# Designing a minibinder for a CoA-binding domain

The target is a CoA-binding domain-containing protein from Elusimicrobiaceae.

Target sequence: MYENKTIAVFGVSADPSKYGYKIFKTLLDKGFRVFGINPKGGQVAGQTVFKELAFLPVKPDVAIMVIPPAALEGAVRQCAAAGVKEIWFQPGAQSAQAHEQAVNAGMEAVDSCFMADNGLW

Starting binder: GEEEEARAILELYNRLGSFSRMFRRYFGSERNILRAYRILRAARRLARRSGRYDDEFFDDLDYAIDMYSDWVDDPDFESAYFGDDFYRRR

A model of the two together, with the target as the first chain:
Amino acid sequence: MYENKTIAVFGVSADPSKYGYKIFKTLLDKGFRVFGINPKGGQVAGQTVFKELAFLPVKPDVAIMVIPPAALEGAVRQCAAAGVKEIWFQPGAQSAQAHEQAVNAGMEAVDSCFMADNGLW
Amino acid sequence: GEEEEARAILELYNRLGSFSRMFRRYFGSERNILRAYRILRAARRLARRSGRYDDEFFDDLDYAIDMYSDWVDDPDFESAYFGDDFYRRR
Repeated sequence: MYENKTIAVFGVSADPSKYGYKIFKTLLDKGFRVFGINPKGGQVAGQTVFKELAFLPVKPDVAIMVIPPAALEGAVRQCAAAGVKEIWFQPGAQSAQAHEQAVNAGMEAVDSCFMADNGLW
Repeated sequence: GEEEEARAILELYNRLGSFSRMFRRYFGSERNILRAYRILRAARRLARRSGRYDDEFFDDLDYAIDMYSDWVDDPDFESAYFGDDFYRRR
């Protein structure tokens, strides 16, 4: 389903025990085209982490949100500007306002665990 | 306090039947990451003691607590995510 999609993960973490790391690393290991977004930049799992979607070398199709709810509105704006079509808000990274914002911008918005719902772990 | 709020979110979950609906309604605009983290952990303690919550609820709650712990443990977190540069359009 998502094999030919470019995926952006917001809130990637360098800590292997955290979901921000686990999501990103698992997608990389399974061969997905996945990029990490974190305003701190840096590297995670040997991959450059980009501060914003605008810096990605390709436009993402799908975004996975692993960031605080209060930061979601800004992330949704980046996704809309980049032409993202589908956005997944992970448990703990959800906001009714951000969900409505995404839908109003023409995106499909899903409040659920991306990896679990798609059988990826 | 945190325990009172933890009971409130469990009551909200009981009414709504969905972790996501409870979470986005109660925490969707919360900016105090440490406070939210403490409330969620208190809710986990209360839920465990009650014995009335299922694996699906705990999977979602543990997911949220795990993410909040990463944010709490990061001394630059507020500057990175809530600073002017993150919210500015480029």

All structures and binding changes here are computed predictions, not measurements.

## Binder helices 2 and 4

Trial 1. Is the variant with F to W at position 23 and S to A at position 69 worth pursuing for binding?

Prediction: No, it binds worse than the starting design, our initial reference. Binder F23, in helix 2, rests against target P69, G92 and Q94, and the larger W loses P69. In helix 4, A69 cannot make serine's hydrogen bond to target K18. Either loss could be responsible.

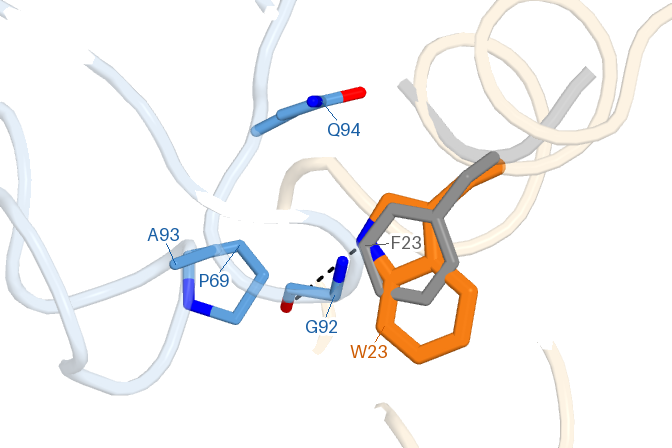
F to W at binder position 23, near target P69, G92 and Q94, with the old side chain gray, the new one orange and target residues blue. Dashes in these pictures mark polar contacts in a single prediction; the text counts only contacts that most of the models share.

Trial 2. Does binding get worse or better with S to A at position 20?

Prediction: Better, most likely. Binder S20, in helix 2, hydrogen-bonds to target Q94 and the backbone of D111, whereas alanine only grazes them. The contacts do not explain the gain, though alanine generally favors a helix. This variant becomes the reference.

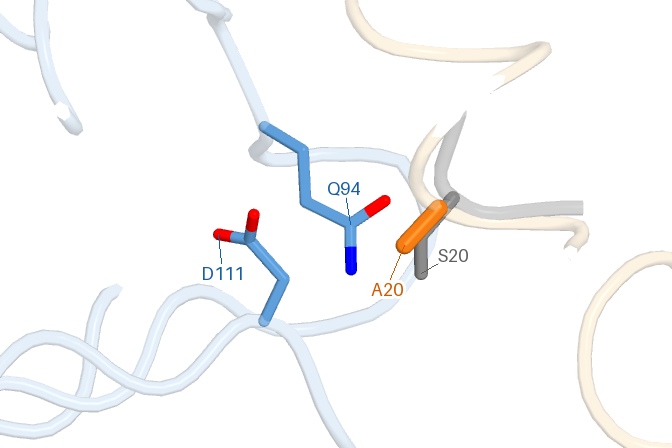
S to A at binder position 20, beside target Q94 and D111.

Trial 3. True or false: W to V at position 71, with D to Q at position 74, would boost affinity.

Prediction: False; affinity falls sharply. Binder W71, in helix 4, lies against target I67 and P68, but valine reaches only P68. In the following loop, neutral Q74 gives up aspartate's salt bridge to target K40. Both nonpolar contact and a charge pair are lost, so this trial cannot apportion the blame.

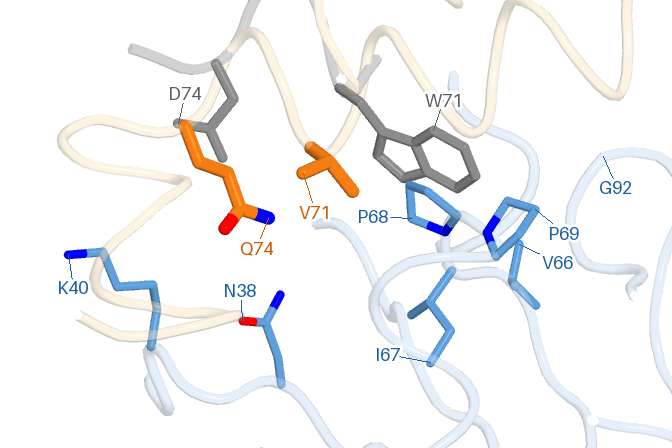
W to V at binder position 71 and D to Q at 74, with target residues including K40, I67 and P68.

Trial 4. Is the variant with F to S at position 23 and R to L at position 31 worth pursuing?

Prediction: No, it binds far worse. Small, polar S23 leaves target P69 and hardly reaches G92 and Q94. The swap at binder loop position 31 removes a contact with target A70. Phenylalanine may fit position 23 better than either replacement, but neither was tried alone.

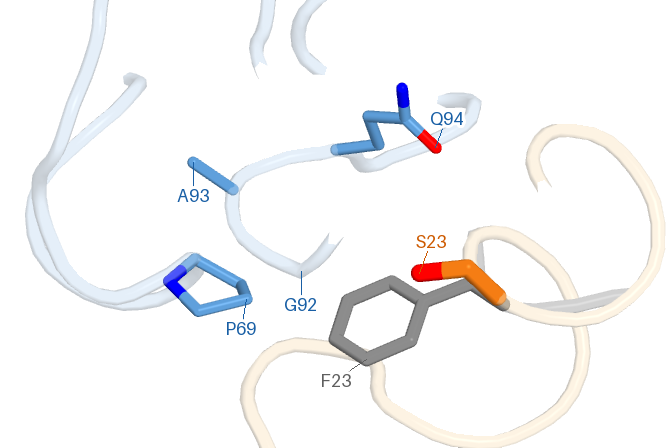
F to S at binder position 23, near target P69, G92, A93 and Q94.

## Helix 3, the N terminus and the region facing target Y19 and A96

Trial 5. Does binding get worse or better with R to K at position 41?

Prediction: Most likely neither. This position in binder helix 3 makes no lasting contact with the target as either residue, and the swap preserves the positive charge. The reference keeps R41.

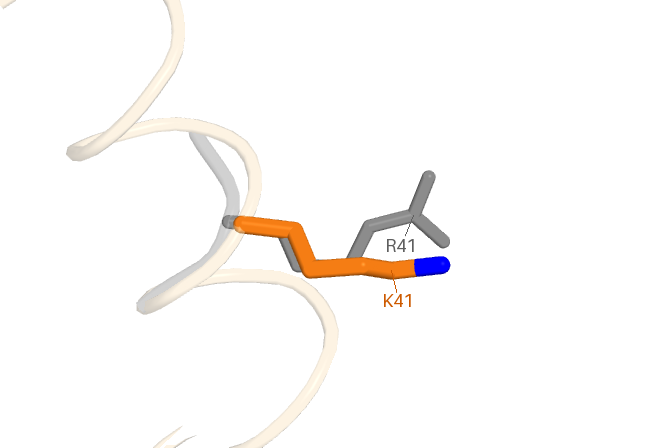
R to K at binder position 41, with no target residue close enough to draw.

Trial 6. True or false: G to S at position 1, with D to G at position 66, would boost affinity.

Prediction: True, affinity goes up. Binder position 1 stays clear of the target. D66, in helix 4, touches target K18 and Y19 and hydrogen-bonds to the Y19 backbone, while glycine only brushes Y19. However, binder M67 now meets target Y19, and the backbones of binder D70 and R24 gain hydrogen bonds to target K18 and A96, respectively.

Some contacts with target P91 and G92 disappear. Removing the side chain at 66 may let the binder settle differently, though that swap is not isolated. Both swaps join A20 in the new reference.

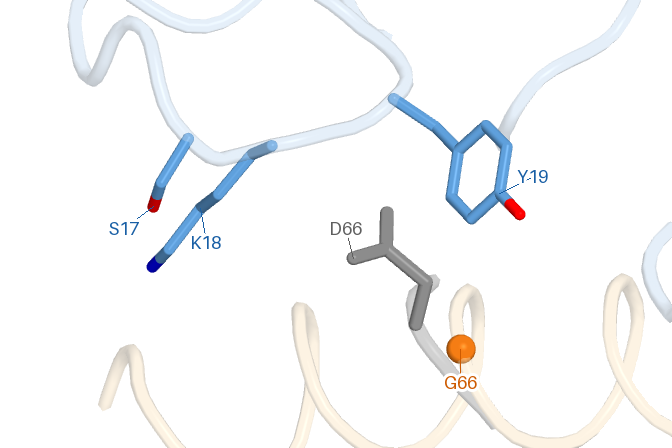
D to G at binder position 66, beside target S17, K18 and Y19.

Trial 7. Is the variant with R to V at position 24 and G to M at position 66 worth pursuing?

Prediction: No, it binds much worse. Binder R24, in helix 2, forms a salt bridge with target D111 and hydrogen bonds with H99 and the A96 backbone. Short, uncharged valine still touches target Q94, S95 and A96 but loses those bonds. Binder M66 adds contact with target Y19, yet could also undo the settling that glycine seems to allow.

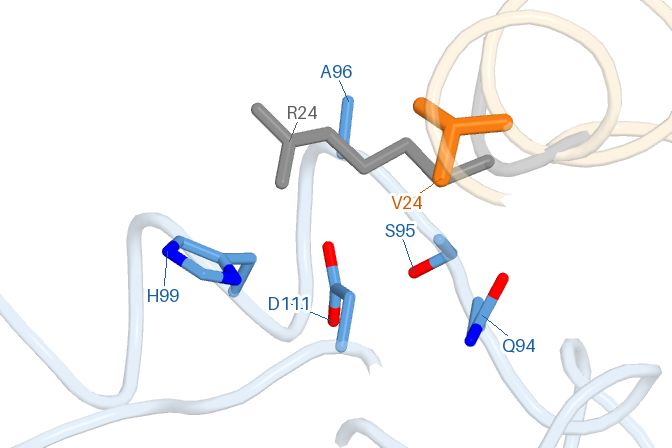
R to V at binder position 24, with target Q94, S95, A96, H99 and D111.

## Around target Q90 and P91, and the binder's tail

Trial 8. Does binding get worse or better with A to E at position 20 and Y to F at position 63?

Prediction: Worse, most likely. Binder A20 touches target D111 in the current reference, and glutamate brings a like charge to that spot. In helix 4, F63 keeps tyrosine's contacts with target Y19, Q90, P91 and C113 and adds W121, but lacks the hydroxyl that bonds to Q90. Repulsion, the missing bond or both may be the cause.

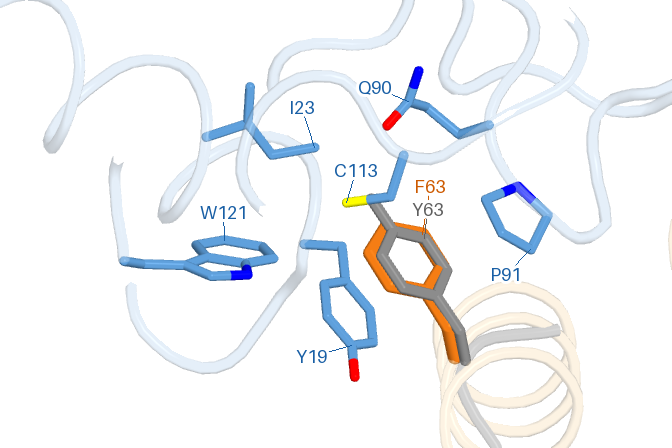
Y to F at binder position 63, among target residues including Y19, Q90, P91, C113 and W121.

Trial 9. True or false: M to R at position 67, with D to N at position 70, would boost affinity.

Prediction: False; affinity drops steeply, and the binder can no longer be placed reliably. In the reference's helix 4, M67 nestles against target Y19 and V66, while D70 hydrogen-bonds with target K18 and the Y19 backbone. Arginine would bring charge to a largely nonpolar spot, and asparagine removes a negative charge near a lysine. Without a dependable structure, both explanations are tentative.

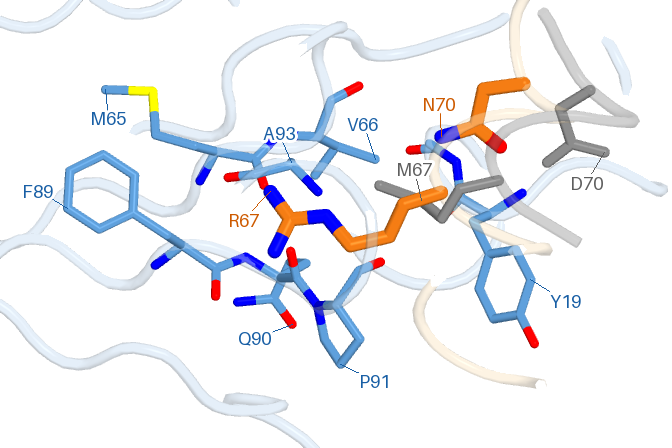
M to R at binder position 67 and D to N at 70, laid onto the reference's pose near target Y19, V66 and Q90.

Trial 10. Is the variant with D to S at position 60 and Y to R at position 63 worth pursuing?

Prediction: No, it binds worse. Binder position 60, in helix 4, only skims target P91 before and after. R63 retains target P91 and C113 but loses Y19 and Q90, including the hydrogen bond. Both replacements for Y63 lose that bond, which suggests it matters, although each comes with another swap.

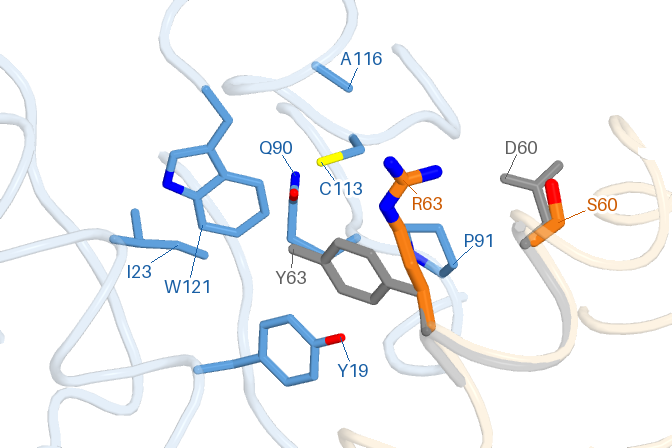
Y to R at binder position 63 and D to S at 60, near target Y19, Q90, P91 and C113.

Trial 11. Does binding get worse or better with R to G at position 90?

Prediction: Most likely neither. The binder's C-terminal R90 makes only glancing contact with target R77, and glycine makes no persistent contact. Little seems to depend on this side chain, and the reference stays unchanged.

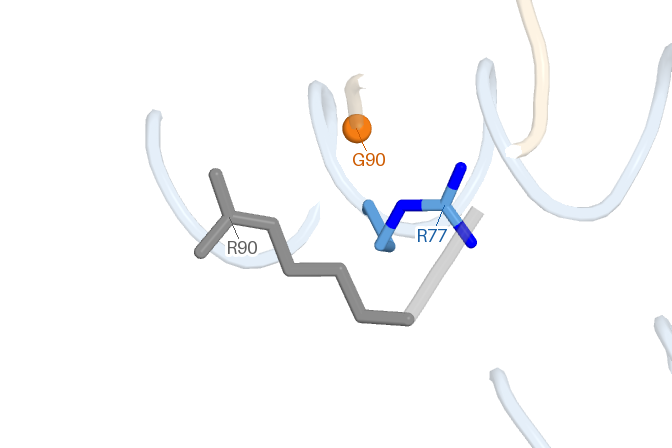
R to G at binder position 90, near target R77, with the old binder laid onto the new pose.

Trial 12. True or false: M to W at position 67 would boost affinity.

Prediction: False; affinity goes down a long way. Tryptophan keeps methionine's contacts with target Y19 and V66, adds I23, Q90 and G92, and hydrogen-bonds to the P91 backbone. Elsewhere, binder R24 loses its backbone bond to target A96, and binder D73 loses contact with target K18. The rigid ring may gain its local contacts by shifting the rest of the binder.

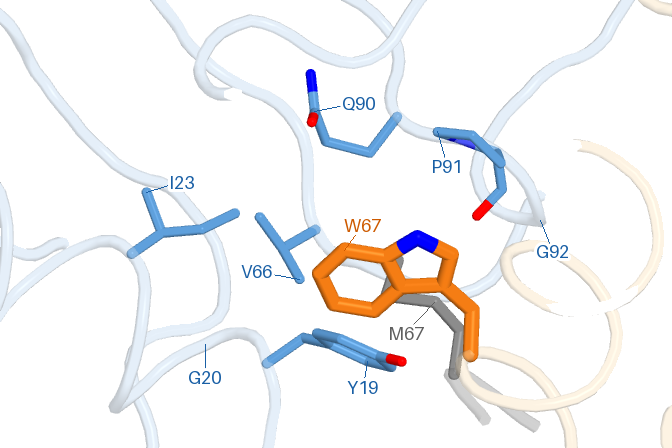
M to W at binder position 67, among target residues including Y19, I23, V66, Q90 and P91.

## Helix 4 and the target loops around K18, P68 and G92

Trial 13. Is the variant with Y to F at position 68 and W to F at position 71 worth pursuing?

Prediction: No, it binds worse. Binder F68 keeps tyrosine's contact with target G92 and adds P69. In this reference, binder W71 spans two target loops, covering V66 through P69 as well as G92 and A93. F71 reaches only V66 through P68. The smaller ring is the likelier cause, though the swaps come together.

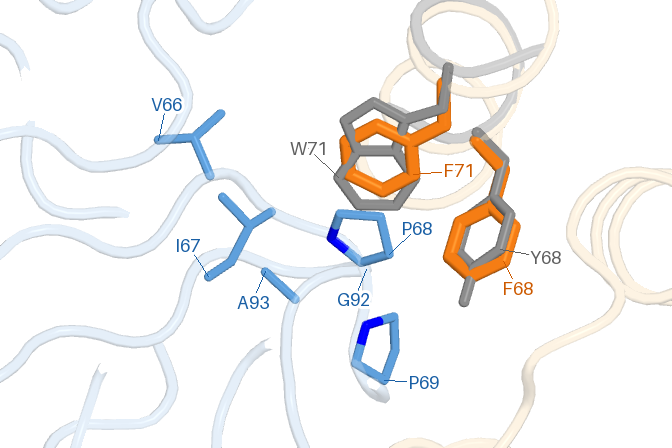
W to F at binder position 71 and Y to F at 68, with target V66 through P69, G92 and A93.

Trial 14. Does binding get worse or better with D to V at position 70?

Prediction: Far worse, most likely, with no trustworthy placement of the binder. This lone swap shows that the modelled interface depends on binder D70. Valine can neither accept aspartate's hydrogen bond from the target Y19 backbone nor complement the charge of K18, and its branched shape suits helices poorly.

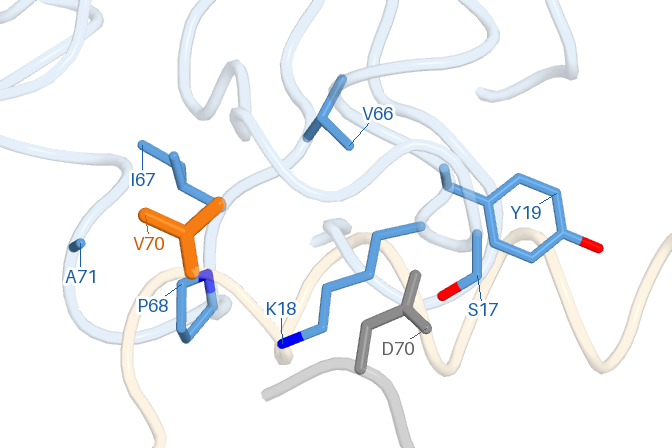
D to V at binder position 70, laid onto the reference's pose near target S17, K18 and Y19.

Trial 15. True or false: A to H at position 64 would boost affinity.

Prediction: False; affinity falls greatly. Binder A64, in helix 4, lightly touches target P91 and G92, and histidine only grazes G92. Despite new hydrogen bonds elsewhere, binder A20, F23 and R24 lose contact with target D111, Q94 and A96, respectively. The larger side chain may dislodge helix 2.

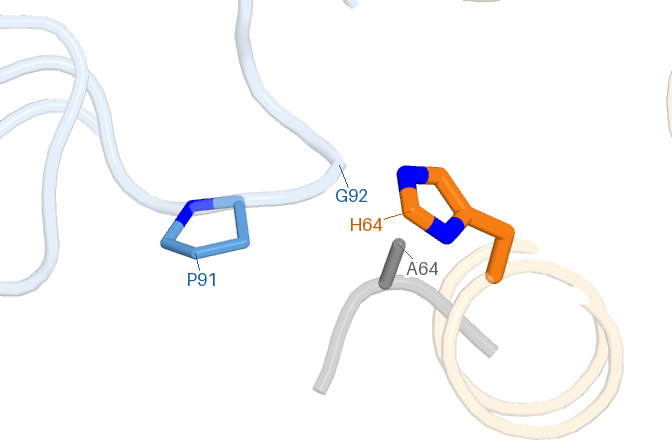
A to H at binder position 64, beside target P91 and G92.

Trial 16. Is the variant with E to P at position 30 and D to Y at position 70 worth pursuing?

Prediction: No, it binds far worse, and its position on the target is uncertain. Binder E30 sits in a loop with little contact with target A70, and proline could constrain that loop. Y70 replaces the small acid beside target K18 and Y19 with a bulky, neutral ring. Every variant lacking D70 loses a reliable placement, so that swap may be enough.

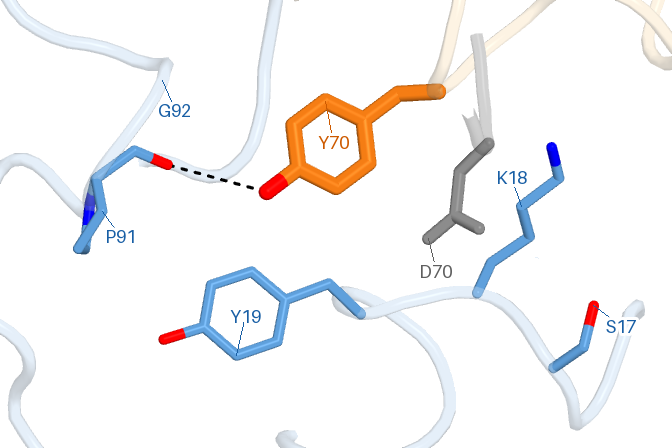
D to Y at binder position 70, with target S17, K18, Y19, P91 and G92.

Trial 17. Does binding get worse or better with W to V at position 71 alone?

Prediction: Much worse, most likely, and no convincing bound arrangement emerges. Valine is probably too small to bridge the target's V66 to P69 stretch and its G92 and A93, as binder W71 does. This supports a role for the same swap in trial 3.

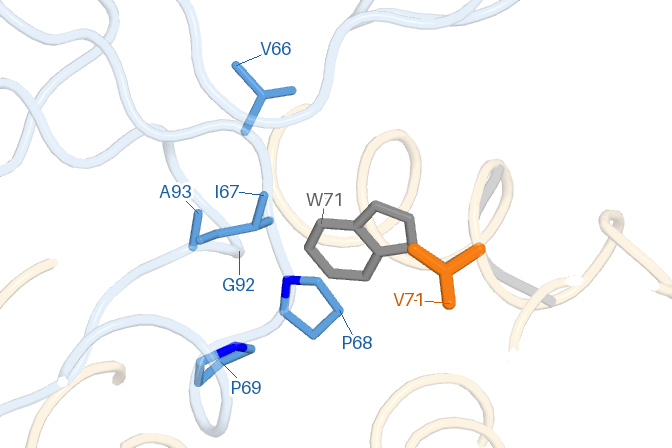
W to V at binder position 71, laid onto the reference's pose near target V66 through P69, G92 and A93.

## What this target wants from a binder

The best design is the trial 6 variant, carrying G to S at position 1, S to A at position 20 and D to G at position 66. It is predicted to bind far better than the start, with a confidently modelled interface.

Final binder: SEEEEARAILELYNRLGSFARMFRRYFGSERNILRAYRILRAARRLARRSGRYDDEFFDDLDYAIGMYSDWVDDPDFESAYFGDDFYRRR

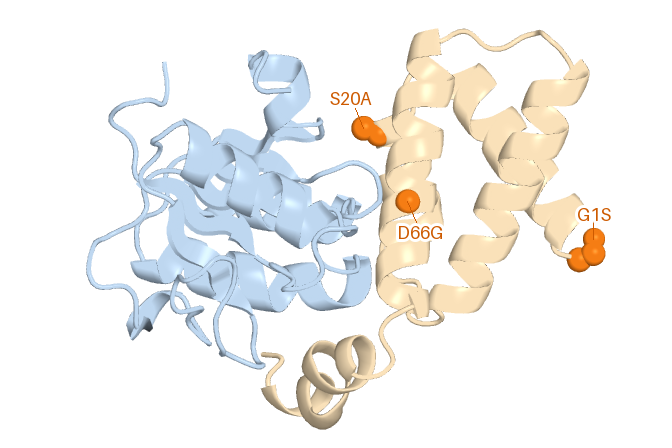
The whole final complex, with the target pale blue, the binder pale orange and side chains that differ from the start as orange spheres.

The predictions favor a helix 4 with a broad tryptophan at 71 bridging the target's P68 and G92 loops, an aspartate at 70 beside target K18 and Y19, and a flexible, nonpolar methionine at 67 against target Y19 and V66. Single swaps support each.

Paired swaps suggest keeping binder Y63 for its hydrogen bond to target Q90, F23 for its fit against target P69, G92 and Q94, and R24 for its salt bridge to target D111. Binder F77, Y81 and F82 add aromatic contact around target I67, P68 and A71, but are untested.

Small residues are favored at binder positions 20 and 64, and probably 66, while 41 and 90 tolerate the swaps tried. The predictions argue against shrinking W71, replacing D70, adding bulk at 64 or 67 and, less firmly, placing an acid beside target D111.